Nanobody substitutions against archaeal ribosomal protein eL31

How do you grip a surface that is mostly polar? This site on the archaeal large ribosomal subunit protein eL31 is a helix face and a neighbouring strand, with a few hydrophobic side chains among asparagines and charged residues. Polar groups there are already well served by water, so a binder has to offer them good partners in return for covering them. All the structures and binding outcomes here come from computation, not experiment.

Target sequence: MEKTTAKKEKKETKVKYTIPLRAAFGAKRNKRANKAVNIVNEFLLRHTKATEIKLDASLNETLWKRGIQKPPRRVTVEVVRDGDKVTASLA

Starting nanobody: EVQLVESGGGLVQAGGSLGLSCSASGLISDLLYMGWYRQAPGKQREFVARIFISGSIDYADTVKGRFTISRDNAKNTVYLQMNSLKPEDTAVYYCSSELNTGSVYWGQGTLVTVSS

Predicted complex (target, then binder):
């Protein structure tokens, strides 16, 4: 919340990514949601070159919504950059 | 909580080589990457290199071909081999990592001075 004004004033590009999560299904069933979270974070770090990625609550909930065994096959996210930090939300 | 401890900094002549290491301890099960940033006097901290838990590696364009990052998973340690050093590489080098919950951690920094 502390960065709401800065995020609004930045007017930086709101970039959307559709991230395939198929690789998460190669993990053991009890670790698939955590693997999906790792895939999303790594994808965004690599594509945005940010130091820090924050996934907002709605996105985290989506990745865990159906339990640890059934992450979605893909997720579309919207990112907002604030310096070296990127915040990602469900698009 | 994650603790990062760097070592290996020092004074080296231009064209020389130096190796840095960073050991991670604490709650390290969900680290996304371990990597290196550097900050020269009067400049912003800049990315140098990072190795992701997946094994993927990113380098800054300014160090590509000269620096090599590697990881020993058994020791939770990453290494940065710096070759063909230039005076422009003079900086405090920081180890950094991020948990998949979003928390970012930094080491204390180690000074690398490259003399001409």

Numbering is sequential along each chain, not an antibody scheme. The target's helix presents Asn34, Val37, Asn38, Asn41, Glu42, Leu45 and Arg46, and a loop containing Ala50 and Thr51 leads into the strand at Glu52 and Ile53. Each variant is built on and compared with the best design so far, which I call the template.

1. Predicted binding after Y33N is much weaker. In the template, Tyr33 of CDR1 rests against the target's Leu45 and hydrogen-bonds to the backbone of Thr51. Asparagine is probably too short and polar to do both jobs, though the variant has no reliable docked structure to inspect. Tyr33 stays.

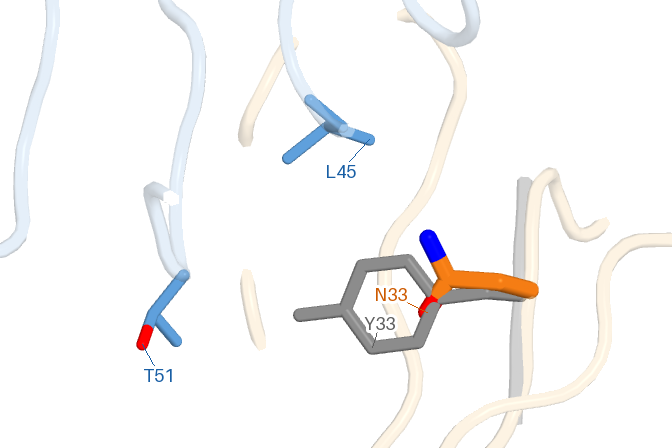
Y33N overlaid on the template's pose, with the old side chain in gray, the new one in orange and the target's Leu45 and Thr51 in blue. Dashes in these pictures mark polar contacts in a single prediction; the text counts only contacts that most of the models share.

2. When you put R50Q+F52Y into CDR2, predicted affinity falls sharply. The template's Arg50 lies along the target's Leu45 and hydrogen-bonds to the backbone of Leu45 and Ala50, while its Phe52 covers the target's Glu42, Leu45 and Arg46. Glutamine has less reach than arginine, and tyrosine adds a hydroxyl that needs room and a partner. Either could explain the uncertain docking, and neither is kept.

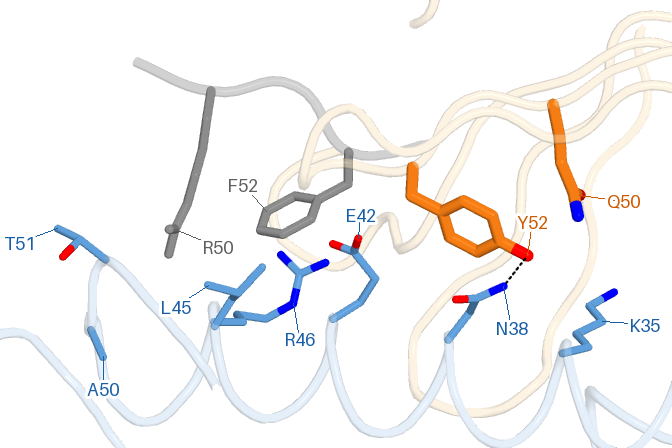
R50Q+F52Y, with target residues including Glu42, Leu45, Arg46 and Ala50.

3. Compared with the template, the binder carrying S56N shows a predicted gain in affinity. Ser56 in CDR2 hydrogen-bonds to the target's Glu42 and Arg46. Asn56 keeps the bond to Glu42 and still leans on Arg46, whose hydrogen bond now goes to the backbone of the binder's Ile57. The binder's Asp58 also comes against Arg46, so the gain may come from more of the loop engaging that arginine. S56N joins the template.

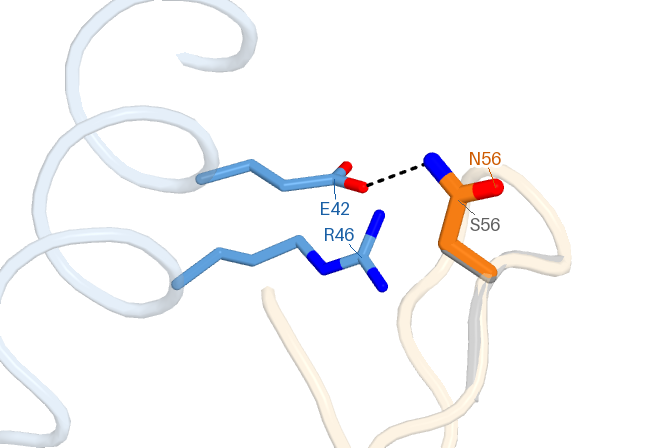
S56N beside the target's Glu42 and Arg46.

4. Modelled binding after E98F is stronger. Glu98 in CDR3 hydrogen-bonds to the backbone of the target's Ile53, but sits against a like charge, the target's Glu52. Phe98 removes that pairing and spans Asn41, Leu45, Glu52 and Ile53, plausibly filling the space between helix and strand. Elsewhere, the binder's Asn100 gains a backbone hydrogen bond to Asn41, and its Asp30 loses a hydrogen bond to Asn34. E98F is carried forward.

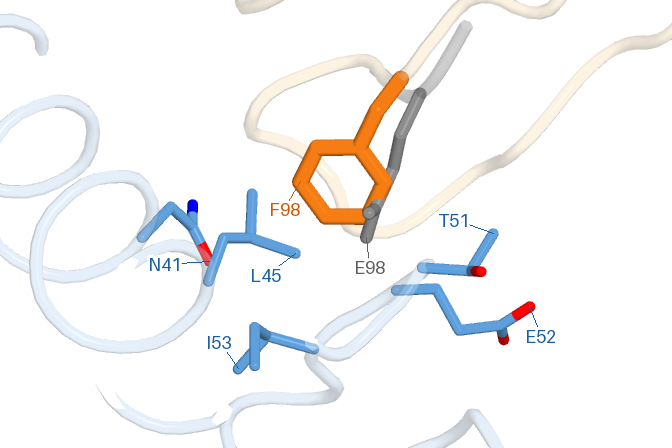
E98F among the target's Asn41, Leu45, Glu52 and Ile53.

5. With F98N in the binder, expected affinity falls. Asn98 finds a hydrogen bond to the target's Thr51 backbone but gives up the ring's packing across helix and strand. Since asparagine is also neutral, this suggests that Phe98 contributes through its nonpolar bulk, beyond simply removing a charge. Phe98 stays.

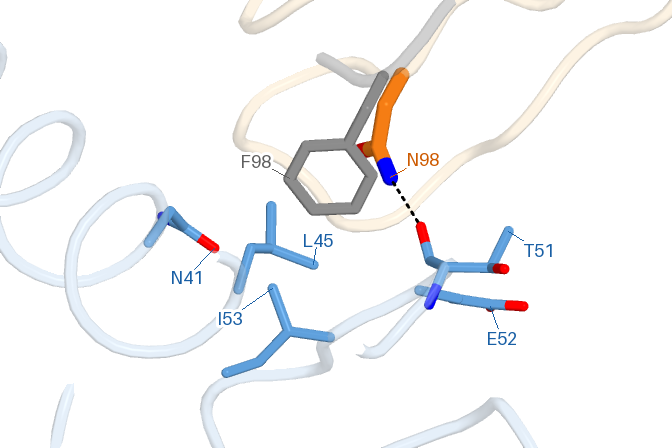
F98N with the target's Asn41, Leu45, Thr51, Glu52 and Ile53.

6. Relative to the template, F52E+N56S shows a large predicted loss of affinity. The variant cannot be placed with confidence. Serine at binder position 56 allowed docking in the starting design, so I suspect F52E more: it replaces the ring over the target's Leu45 with a carboxylate close to Glu42. Both substitutions are dropped.

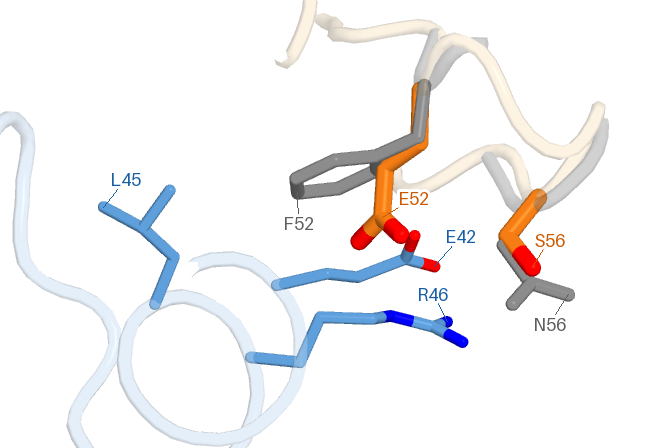
F52E+N56S overlaid on the template's pose near the target's Glu42, Leu45 and Arg46.

7. Computed binding after F52H+N56Y is far weaker. Histidine is a smaller, more polar cover for the target's Leu45, and tyrosine may be too bulky to reproduce Asn56's fit against Glu42 and Arg46. With both changed and no dependable complex, their effects cannot be separated. The template stands.

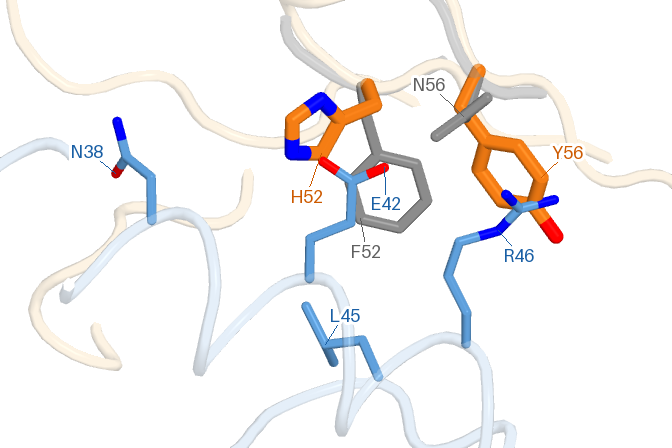
F52H+N56Y overlaid on the template's pose near the target's Asn38, Glu42, Leu45 and Arg46.

8. When you introduce S103V, predicted affinity holds about level. Neither serine nor valine at this CDR3 position makes lasting contact with the target, which fits the lack of effect. The template keeps Ser103.

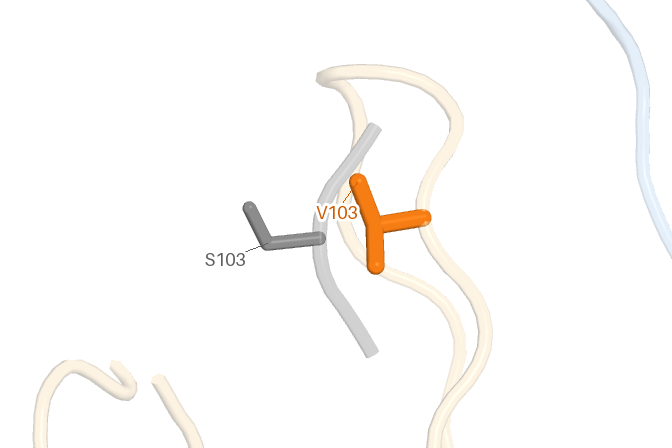
S103V, with no target residue near enough to be drawn.

9. Against the template, the binder carrying F52S shows a steep loss of modelled affinity. No convincing binding mode emerges, and this time the change at position 52 stands alone. Serine presumably leaves the target's Leu45 and the hydrocarbon stems of Glu42 and Arg46 poorly covered. Phe52 is retained.

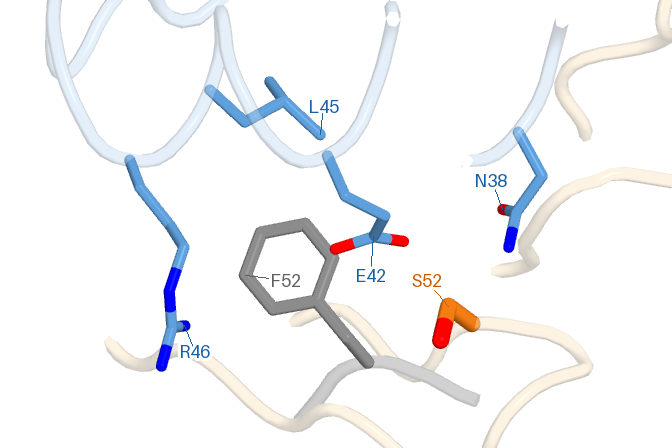
F52S with the target's Asn38, Glu42, Leu45 and Arg46.

10. Binding after R50V+S54R is predicted to be much weaker. Valine's side chain cannot make Arg50's hydrogen bonds to the target backbone. Ser54 in CDR2 hydrogen-bonds to the target's Glu42, and although arginine suits that charge, it needs far more space. The docking is too uncertain to assign blame, and neither substitution is kept.

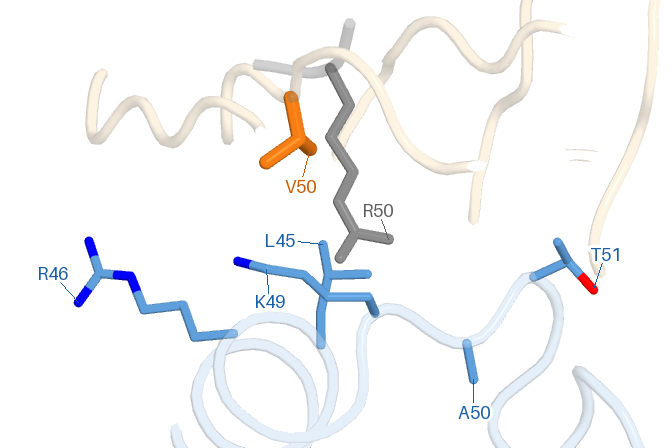
The R50V substitution with the target's Leu45, Arg46, Lys49, Ala50 and Thr51.

11. Put V104R into CDR3 and expected affinity stays about the same. Val104 touches the target's Glu52, and Arg104 adds a salt bridge to it plus a hydrogen bond to the Thr51 backbone. However, the binder's Tyr37 loses its hydrogen bond to Thr51, and both Phe98 and the Asn100 backbone lose their contacts with the target's Asn41. The gains and losses seem to cancel, and Val104 stays.

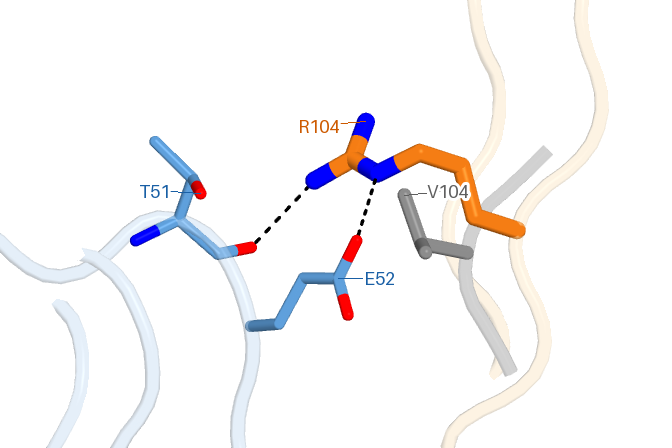
V104R beside the target's Thr51 and Glu52.

12. Compared with the template, Y33R+F98L shows a loss of predicted affinity. Arg33 preserves the hydrogen bond to the target's Thr51 backbone but not the packing on Leu45, while Leu98 reaches only Leu45. The binder's Tyr37 and Arg50 also lose packing, on Thr51 and Leu45 respectively. New hydrogen bonds from its Asp30 to the target's Asn34 and Asn38 apparently cannot make up for the looser fit. The pair is discarded.

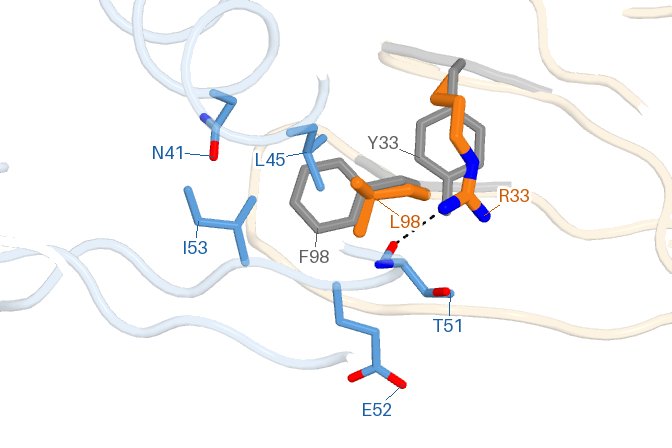
Y33R+F98L with the target's Asn41, Leu45, Thr51, Glu52 and Ile53.

13. Modelled binding after S54P is far weaker. Proline has no hydroxyl to offer the target's Glu42, and it restricts the backbone, so it may distort CDR2 as well. That remains a guess, as the variant does not settle into a credible complex. Ser54 stays.

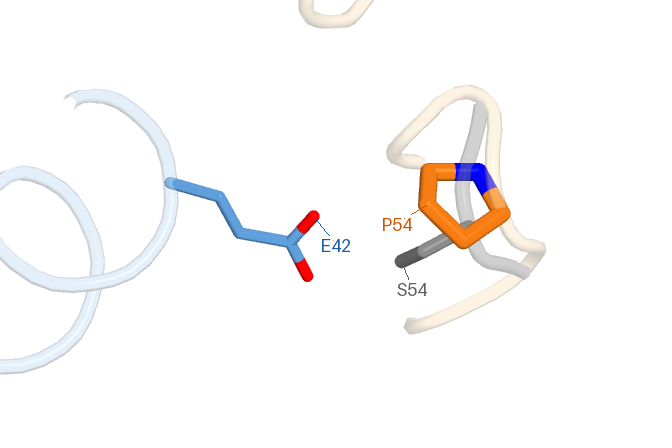
S54P overlaid on the template's pose beside the target's Glu42.

14. When you put S54L into the binder, computed affinity falls. Leu54 does dock, touching the target's Ile39 and Glu42, but the hydrogen bond is gone. Placing hydrocarbon against a carboxylate likely costs more than the extra packing returns. The template is unchanged.

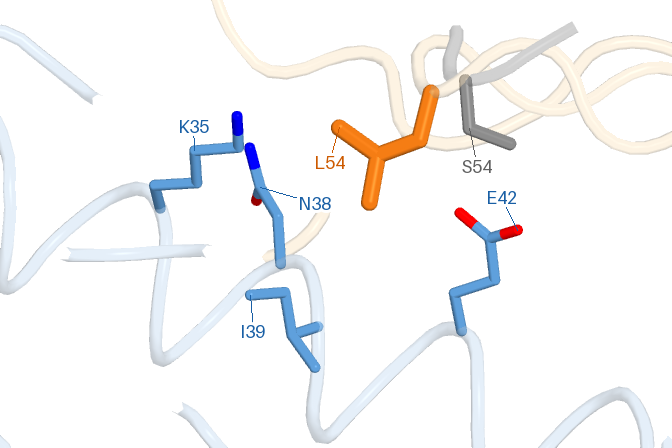
S54L with the target's Lys35, Asn38, Ile39 and Glu42.

15. Next to the template, the binder carrying F52W shows a large drop in predicted affinity. Tryptophan keeps the aromatic character, yet no trustworthy pose results. Taken with F52S, this suggests that the spot over the target's Glu42, Leu45 and Arg46 needs a nonpolar side chain of quite particular size and shape. Phe52 remains.

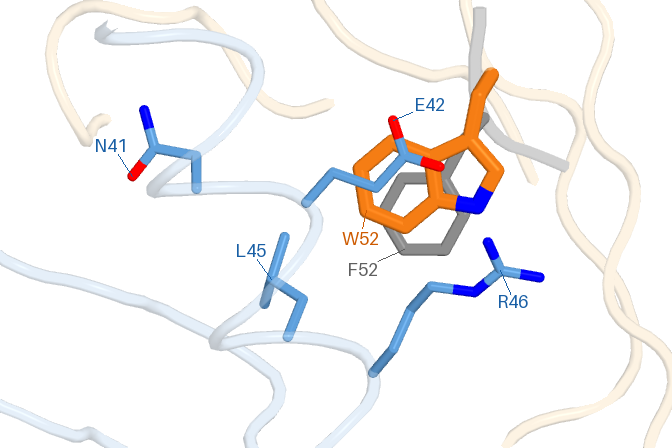
F52W with the target's Asn41, Glu42, Leu45 and Arg46.

16. Expected binding after N56Q+N100M is much weaker. In the template, Asn100 of CDR3 nestles against the target's Val37 and Asn38 and hydrogen-bonds to Asn38, a bond methionine is poorly equipped to replace. Glutamine at binder position 56 may push the amide out of register with the target's Glu42. Either could account for the ill-defined complex, and both asparagines stay.

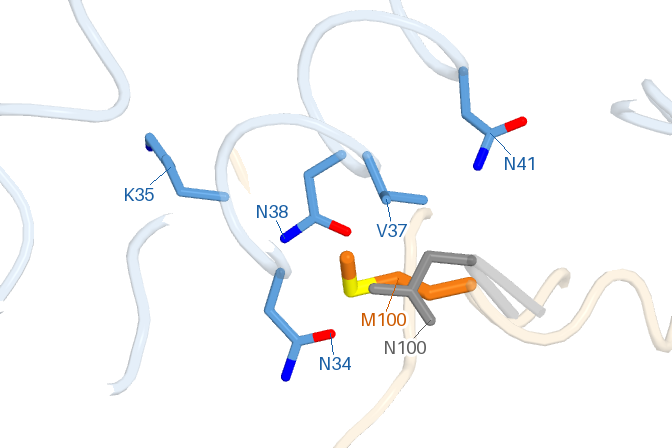
The N100M substitution overlaid on the template's pose near the target's Asn34, Val37, Asn38 and Asn41.

17. With L32V+S103V in the binder, predicted affinity rises. Leu32 in CDR1 touches the target's Asn38, Asn41 and Glu42, whereas Val32 touches only Asn41. The binder's Leu31 backbone gains a hydrogen bond to Asn38, while its Asn100 backbone loses the one to Asn41. Val103 still makes no lasting contact, and S103V alone changed little on this same template, so L32V is the likely source of the gain. The smaller side chain may let CDR1 sit closer to the helix. Both substitutions are kept.

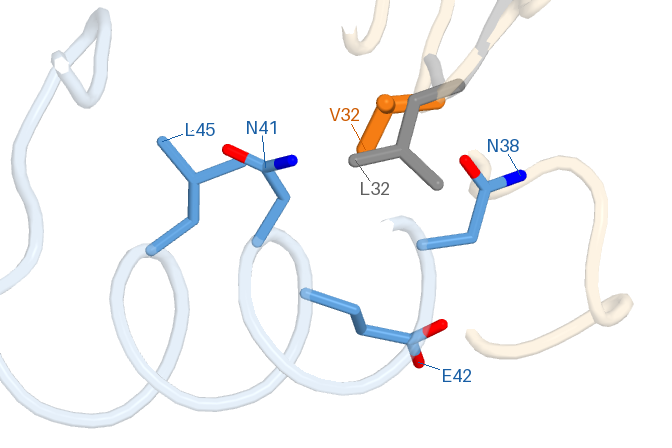
The L32V substitution with the target's Asn38, Asn41, Glu42 and Leu45.

The best design overall is L32V+S56N+E98F+S103V, with a confidently modelled interface and much stronger predicted binding than the start. Its model also shows salt bridges from the binder's Asp58 to the target's Arg46, and from framework Arg45 to the target's Asp84.

Final nanobody: EVQLVESGGGLVQAGGSLGLSCSASGLISDLVYMGWYRQAPGKQREFVARIFISGNIDYADTVKGRFTISRDNAKNTVYLQMNSLKPEDTAVYYCSSFLNTGVVYWGQGTLVTVSS

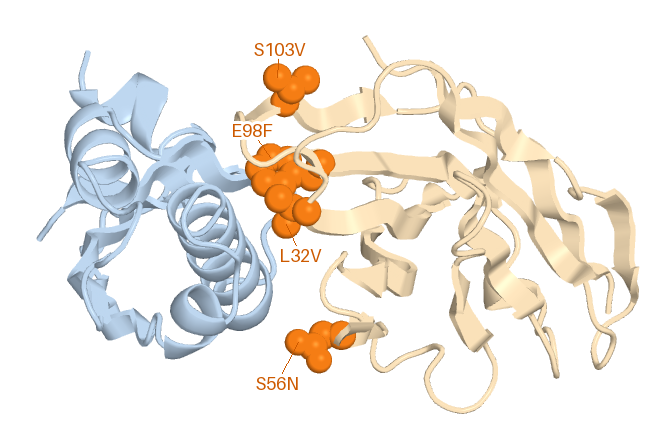
The whole final complex, with the target in pale blue, the binder in pale orange and the side chains that differ from the start as orange spheres.

For this target, the predictions favor aromatic packing around its Leu45, supplied by the binder's Tyr33, Phe52 and Phe98. Position 52 looks especially exacting, since both a much smaller and a larger side chain fare badly. Tyr33 and Arg50 also hydrogen-bond to the target's backbone, while framework Tyr37 and Trp106 cover its Thr51. Around that core, the models favor compact side chains: Ser54 and Asn56 as hydrogen-bond partners for the target's Glu42, Asn100 for its Asn34 and Asn38, and valine rather than leucine at binder position 32. The evidence for Arg50 and Asn100 is less direct, as they are only changed in pairs with other positions.

The predictions argue against trading the aromatic rings for small polar residues, putting an acid at binder position 98 beside the target's Glu52, or using leucine or proline at position 54. An added salt bridge or hydrogen bond is no sure gain here when it comes at the expense of existing contacts.